Scientist: The target is a bacterial cytosolic protein: MMSGTHKHRKNIVNRLARIEGHVRAVKQMAQEDRDCGDLLIQLAAIRSALDNCGKLILKDHLEGCVMEAVRNSDEAVVVKLNEAIDKYIK

The starting minibinder is: DRAEKRMAFRLMFETIGDMQRYAREGDPRSLERAARRLIRLLDEYFEAKQRIDAEESAEDLGIDLNN

The two are predicted to dock like this:
């Protein structure tokens, strides 16, 4: 049974749910021909929320990788962290 | 800000290389220190990115004097 990570996963899901709702609202604004400036303001807020969510995911992943690497003397976990950062952070 | 983002990005990969070495050597204290350093670099990277993104949004909205 998973533990320890369940609380962080729920927080991440809640953040993603809020972002999903925000994107849905902006889609509706675009369908209603709202001003492009208003759309861009909302998109900037969504981008910031995604960055914050991604940072939390990376921090949680990093903490898990360190614990696993220490417990198992397993550098392969660190290699996976490198791949995730390389794909997400440009 | 772009230079800050690039520097933090480069230092993150150097830090990950250190973490790989410490894991191979079985040095958990150094591994933990490097991981804390990586967390700080992640904060620096996203802080710089958010400043750059805010500047780009201002340009898109026509707030910049260049328009």
């Amino acid at each position: 049974m998973m533990s320890g990570t369940h609380k962080h996963r729920k927080n991440i899901v809640n953040r993603l749910a809020r972002i999903e709702g925000h994107v849905r609202a902006v889609k509706q604004m675009a369908q209603e021909d709202r001003d492009c400036g208003d759309l861009l303001i909302q998109l900037a807020a969504i981008r910031s929320a995604l960055d914050n969510c991604g940072k939390l995911i990376l921090k949680d992943h990093l903490e898990g990788c360190v614990m696993e690497a220490v417990r198992n003397s397993d550098e392969a976990v660190v290699v996976k962290l490198n791949e995730a950062i390389d794909k997400y952070i440009k | 800000d772009r230079a800050e983002k690039r520097m933090a990005f480069r230092l993150m990969f150097e830090t990950i290389g250190d973490m790989q070495r410490y894991a191979r050597e079985g040095d958990p204290r150094s591994l933990e220190r490097a991981a804390r350093r990586l967390i700080r670099l992640l904060d620096e990277y996203f802080e710089a990115k958010q400043r750059i993104d805010a500047e780009e949004s201002a340009e898109d909205l026509g707030i910049d004097l260049n328009n």

Colleague: All structures and binding changes here come from a computational model, not from measurement.

Scientist: Binder Phe9 rests against target Ile89 and Lys90, and binder Glu32 grazes target Val66. Is p.Phe9Ile + p.Glu32Ile predicted to bind less well than the starting design?

Colleague: No, better binding is predicted, and this design becomes the reference. Ile9 keeps target Ile89, while Ile32 brushes target Val66 and Val70. Removing a charge beside those valines may help, but neither mutation can be credited alone.

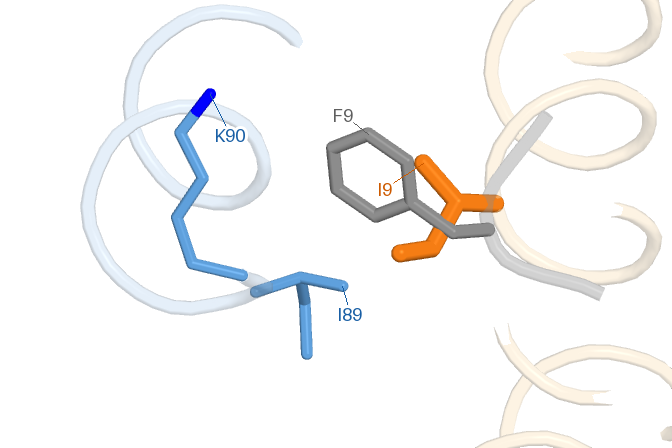
Binder p.Phe9Ile with target Ile89 and Lys90, showing the old side chain in gray, the new in orange and target residues in blue. These views use one predicted model apiece and draw its polar contacts as dashes; the text goes by what most predictions agree on, which may be fewer bonds.

Scientist: Binder Phe46 nestles among target Asp51, Lys55, Leu58, Tyr88 and Ile89, and binder Lys49 salt-bridges that aspartate. True or false: p.Phe46Pro + p.Lys49Leu weakens predicted binding.

Colleague: True, greatly. No reliable bound arrangement emerges. Proline probably disrupts the second helix while removing a broad aromatic contact, and leucine cannot form the salt bridge. Their shares are unknown.

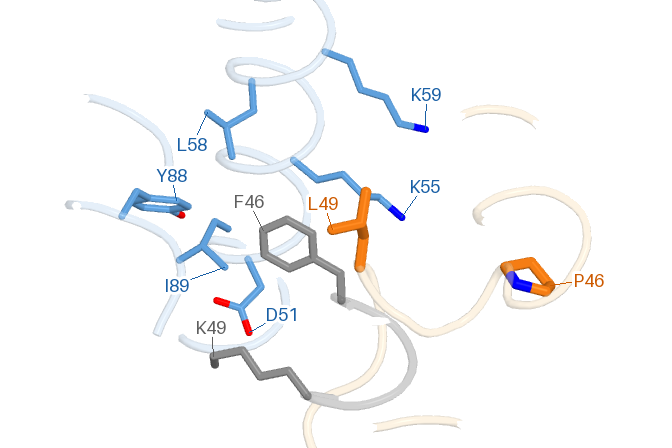
Binder p.Phe46Pro + p.Lys49Leu, overlaid on the reference pose, with target Asp51, Lys55, Leu58, Tyr88 and Ile89.

Scientist: Binder Phe13 lies against target Asn82, Ile85 and Asp86, and binder Ala35 against target Val66. Would dropping p.Phe13Lys + p.Ala35Met mean missing a predicted improvement?

Colleague: No, it is predicted to bind about the same, so the reference stays. Lys13 salt-bridges target Asp86, and Met35 reaches target Leu62, Glu63 and Val66. These gains may offset the lost aromatic packing.

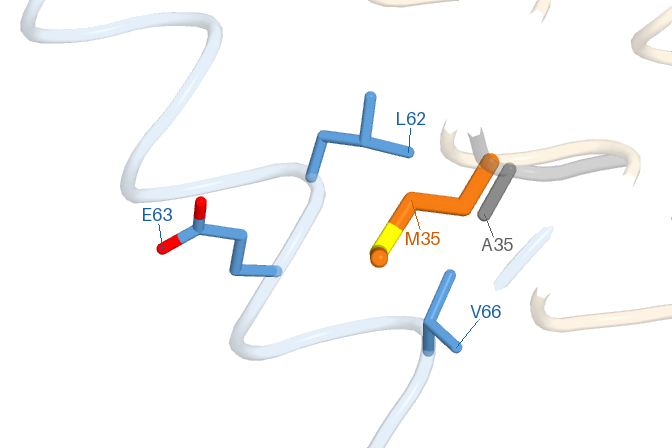
Binder p.Ala35Met with target Leu62, Glu63 and Val66.

Scientist: Binder Lys5 just reaches target Lys90, and binder Ser57 hydrogen-bonds to target Arg47. Can you tell me whether p.Lys5Gln + p.Ser57Gly is expected to make a weaker binder?

Colleague: Yes, a weaker one is predicted. Neither new residue holds a steady contact, and binder Tyr45 loses its hydrogen bond to the backbone of target Lys90. The lost bonds may explain it, and glycine may also loosen the helix.

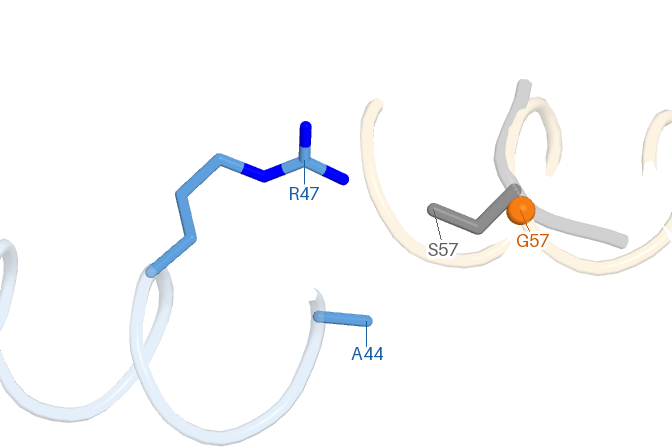
Binder p.Ser57Gly with target Ala44 and Arg47.

Scientist: Binder Phe13 covers target Asn82, Ile85 and Asp86, while binder Asp53 pairs with target Arg47, close to target Asp51. What verdict would you give p.Phe13Met + p.Asp53Glu?

Colleague: Unfavourable; predicted binding goes down. Glu53 keeps both the salt bridge and the nearby like charge, but Met13 only skims the ring's former partners, and binder Ile9 slips off target Ile89. Thinner packing is a plausible cause, though neither mutation is isolated.

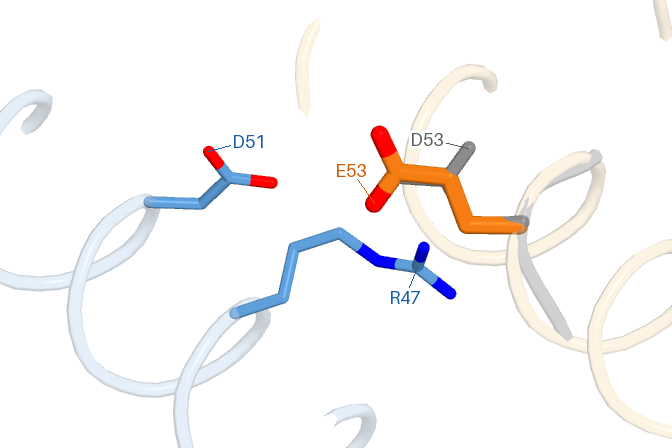
Binder p.Asp53Glu with target Arg47 and Asp51.

Scientist: Binder Asp43 salt-bridges target Lys55 and Lys59. What's the verdict on p.Asp43Gln?

Colleague: Unfavourable, with predicted binding far weaker. The model cannot place this binder with confidence. Glutamine can hydrogen-bond but is neutral, so these lysines appear to need a negative partner.

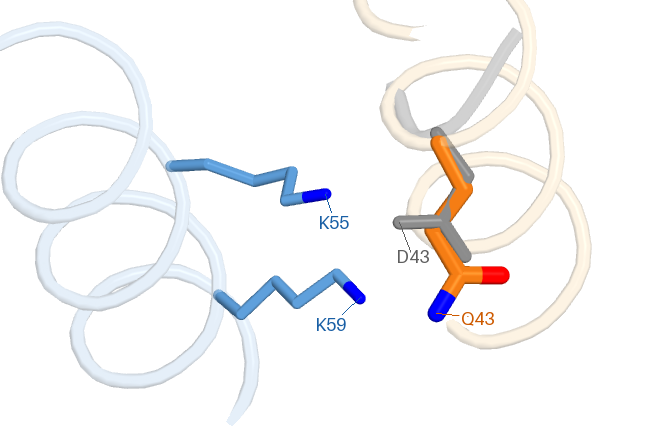
Binder p.Asp43Gln, overlaid on the reference pose, with target Lys55 and Lys59.

Scientist: Binder Lys5, on the first helix, lightly touches target Lys90. Is p.Lys5Tyr expected to bind less well than the reference?

Colleague: Yes, it is predicted to bind less well. Tyr5 also grazes target Lys90, but binder Tyr45 again loses its bond to that residue's backbone. Both designs replacing Lys5 share this loss, suggesting that the lysine helps position the end of the target chain.

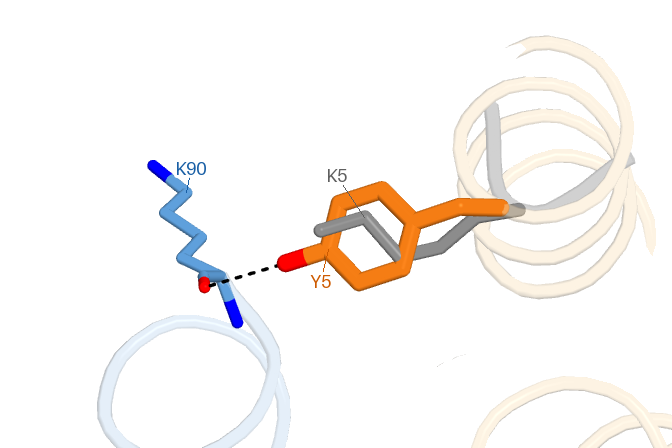
Binder p.Lys5Tyr with target Lys90.

Scientist: Binder Ser57, on the second helix, hydrogen-bonds to target Arg47. True or false: with p.Ser57Leu, predicted binding falls below the reference.

Colleague: False; it is predicted to bind better, and becomes the reference. Leu57 takes over target Leu40 from binder Leu61. A hydrophobic contact from a helix-friendly residue seems worth more than serine's hydrogen bond.

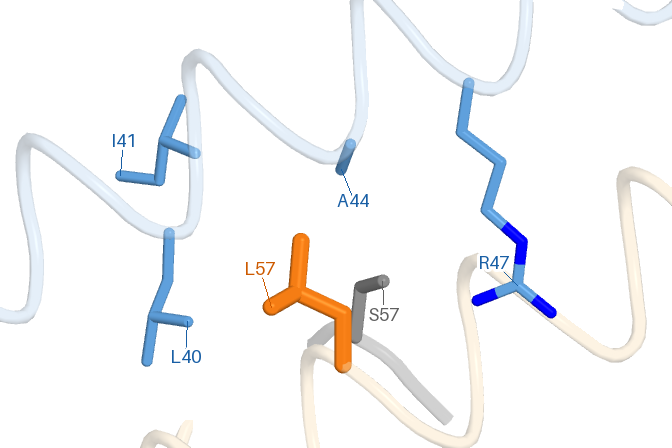
Binder p.Ser57Leu with target Leu40, Ile41, Ala44 and Arg47.

Scientist: Binder Tyr45 leans on target Ile89. Would dropping p.Tyr45Ile mean missing a design predicted to bind better?

Colleague: No, drop it; computed binding declines sharply, leaving no dependable pose. Isoleucine is hydrophobic too, but probably lacks the ring's reach, and it has no hydroxyl for the backbone of target Lys90.

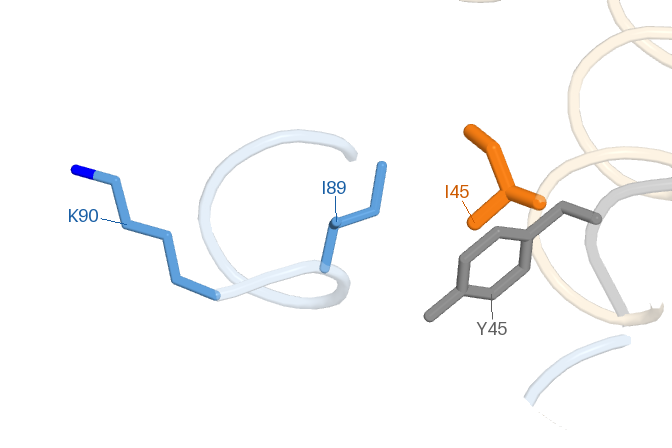
Binder p.Tyr45Ile with target Ile89 and Lys90.

Scientist: Binder Met12 makes glancing contact with target Ile89. I wonder whether p.Met12Phe is expected to make a weaker binder.

Colleague: Yes, it is predicted to be weaker. Phe12 settles against target Ile85, while binder Ile16 loses that contact. The rigid ring may simply crowd out a useful neighbour.

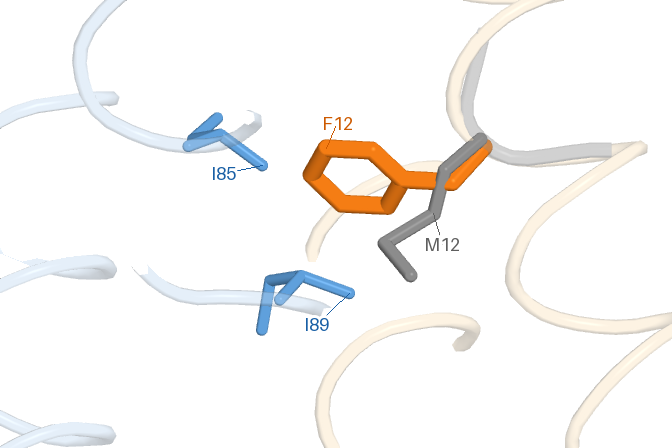
Binder p.Met12Phe with target Ile85 and Ile89.

Scientist: Binder Ile39 sits against target Lys59 and Leu62. What verdict would you give p.Ile39Asp?

Colleague: Favourable; modelled binding goes up, and this is the new reference. Asp39 salt-bridges target Lys59, while binder Met19 now covers target Leu62. The likely benefit is a charge pair gained without leaving the leucine bare.

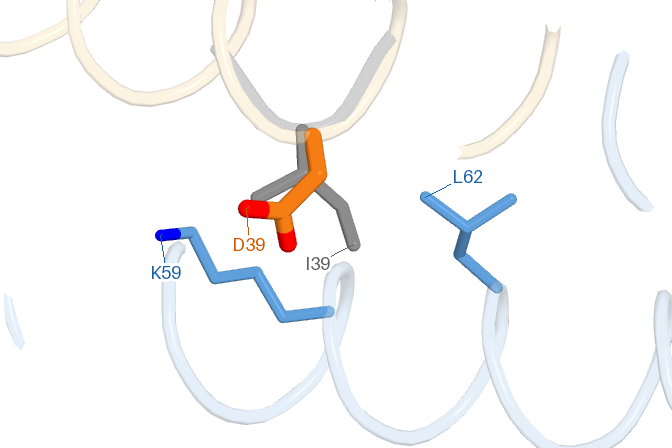
Binder p.Ile39Asp with target Lys59 and Leu62.

Scientist: Binder Gln20 touches target Val78. What's the verdict on p.Gln20Arg?

Colleague: Neutral. Predicted binding is about unchanged, and the reference stays. Arg20 salt-bridges target Glu75 and lies along target Val78 and Val79, but binder Ala35 loses target Val66. Gain and loss may cancel.

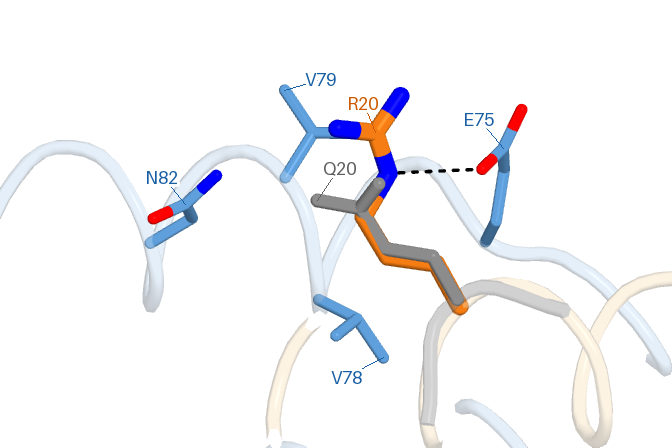
Binder p.Gln20Arg with target Glu75, Val78, Val79 and Asn82.

Scientist: Binder Ile16 contacts target Asn82 and Ile85, while binder Asp60 has no steady target partner. Is p.Ile16Leu + p.Asp60Ile predicted to bind less well than the reference?

Colleague: No, it is expected to bind better, so both mutations join the reference. Leu16 adds target Leu81, Ile60 brushes target Leu40, and binder Gln50 gains a hydrogen bond to target Ser48. Leucine's shape may fit this patch better, though either mutation could be responsible.

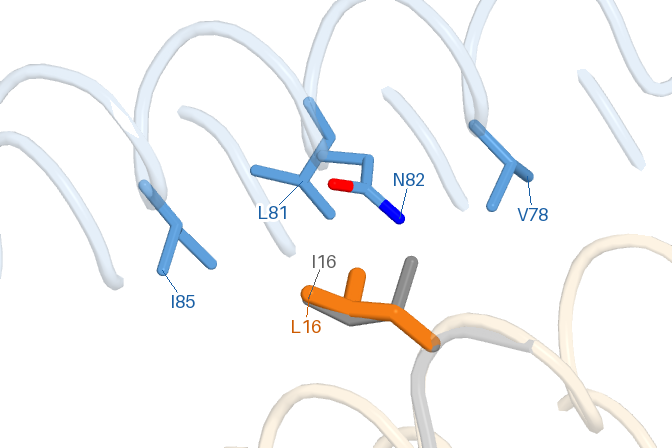
Binder p.Ile16Leu with target Val78, Leu81, Asn82 and Ile85.

Scientist: Binder Leu16 fits against target Leu81, Asn82 and Ile85, and binder Phe46 against target Asp51, Lys55, Tyr88 and Ile89. True or false: p.Leu16Tyr + p.Phe46Gln weakens predicted binding.

Colleague: True, by a wide margin, and the binder's placement becomes uncertain. Tyrosine may be too bulky and glutamine too polar. Both designs replacing Phe46 fare very poorly, but each carries another mutation.

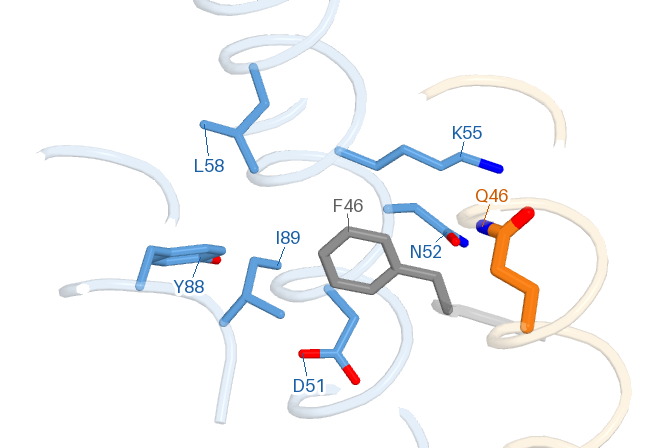
Binder p.Phe46Gln, overlaid on the reference pose, with target Asp51, Lys55, Tyr88 and Ile89.

Scientist: Binder Gln20 now meets target Val78 and Val79, while binder Arg51 makes no lasting target contact. Would dropping p.Gln20Lys + p.Arg51Gln mean missing a predicted gain?

Colleague: No, expected binding is about the same, so neither is kept. Lys20 retains both valines, and Gln51 stays unengaged. Glutamine, arginine and lysine all have carbon stems that may serve equally at position 20.

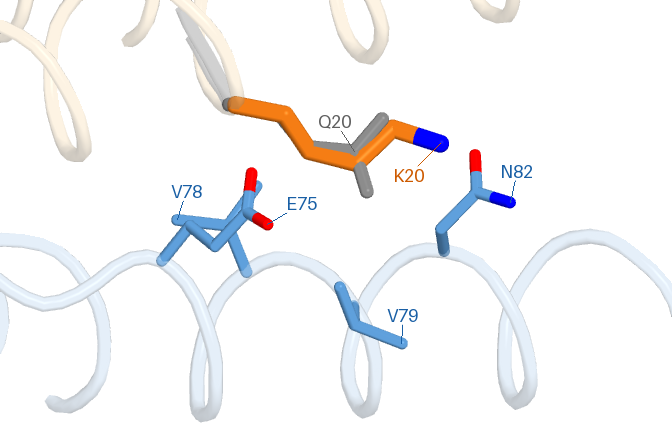
Binder p.Gln20Lys with target Glu75, Val78, Val79 and Asn82.

Scientist: Binder Leu31 rests on target Ala69 and Val70. Can you tell me whether p.Leu31Pro is expected to make a weaker binder?

Colleague: Yes, it is predicted to be much weaker. Pro31 only skims target Val66 and Ala69, and binder Pro28 loses target Val70. Proline lacks leucine's reach and probably distorts the start of the second helix.

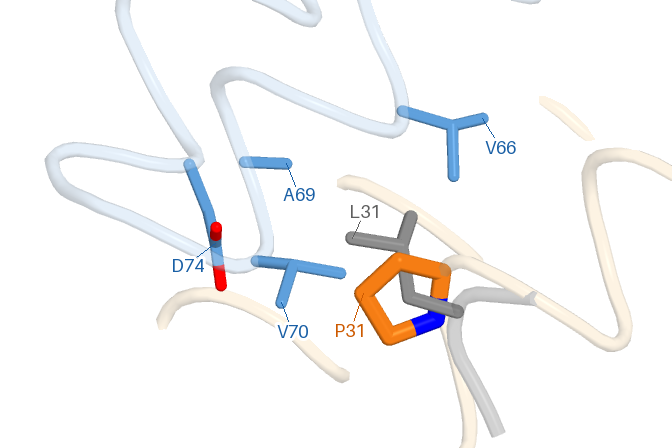
Binder p.Leu31Pro with target Val66, Ala69, Val70 and Asp74.

Scientist: Which design ranks best overall?

Colleague: The one with p.Phe9Ile + p.Ile16Leu + p.Glu32Ile + p.Ile39Asp + p.Ser57Leu + p.Asp60Ile. It is predicted to bind far better than the start, with a confidently modelled interface. Its sequence is: DRAEKRMAIRLMFETLGDMQRYAREGDPRSLIRAARRLDRLLDEYFEAKQRIDAEELAEILGIDLNN

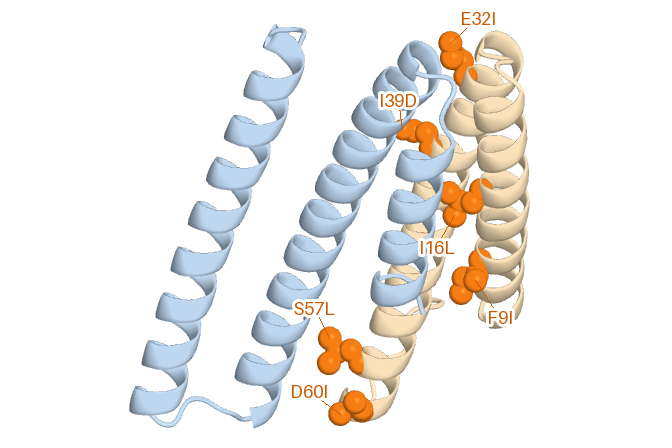
The whole final complex, with the target pale blue, the binder pale orange and side chains that differ from the start as orange spheres.

Scientist: What does this target want from a binder?

Colleague: The predictions favour acidic side chains at binder positions 39 and 43, facing the target's Lys55 and Lys59 patch, with hydrophobic packing on either side. Binder Leu31 covers target Ala69 and Val70, binder Leu57 covers target Leu40, and binder Tyr45 offers a ring to target Ile89 and a hydroxyl to the adjacent backbone. Lysine is preferred at binder position 5.

On the less certain evidence of paired mutations, they also favour binder Phe46 against target Tyr88 and Ile89, and binder Phe13 and Leu16 around target Ile85. Binder Arg24, Lys49 and Asp53 form modelled salt bridges with target Glu75, Asp51 and Arg47, respectively, though their individual worth is unknown. Binder position 20 accepts several long polar side chains.

In the binder, the predictions argue against proline at helical contact positions 31 and 46, neutralising Asp43, removing the rings at 45 and 46, and adding bulk at 12 that competes with a neighbour's contact.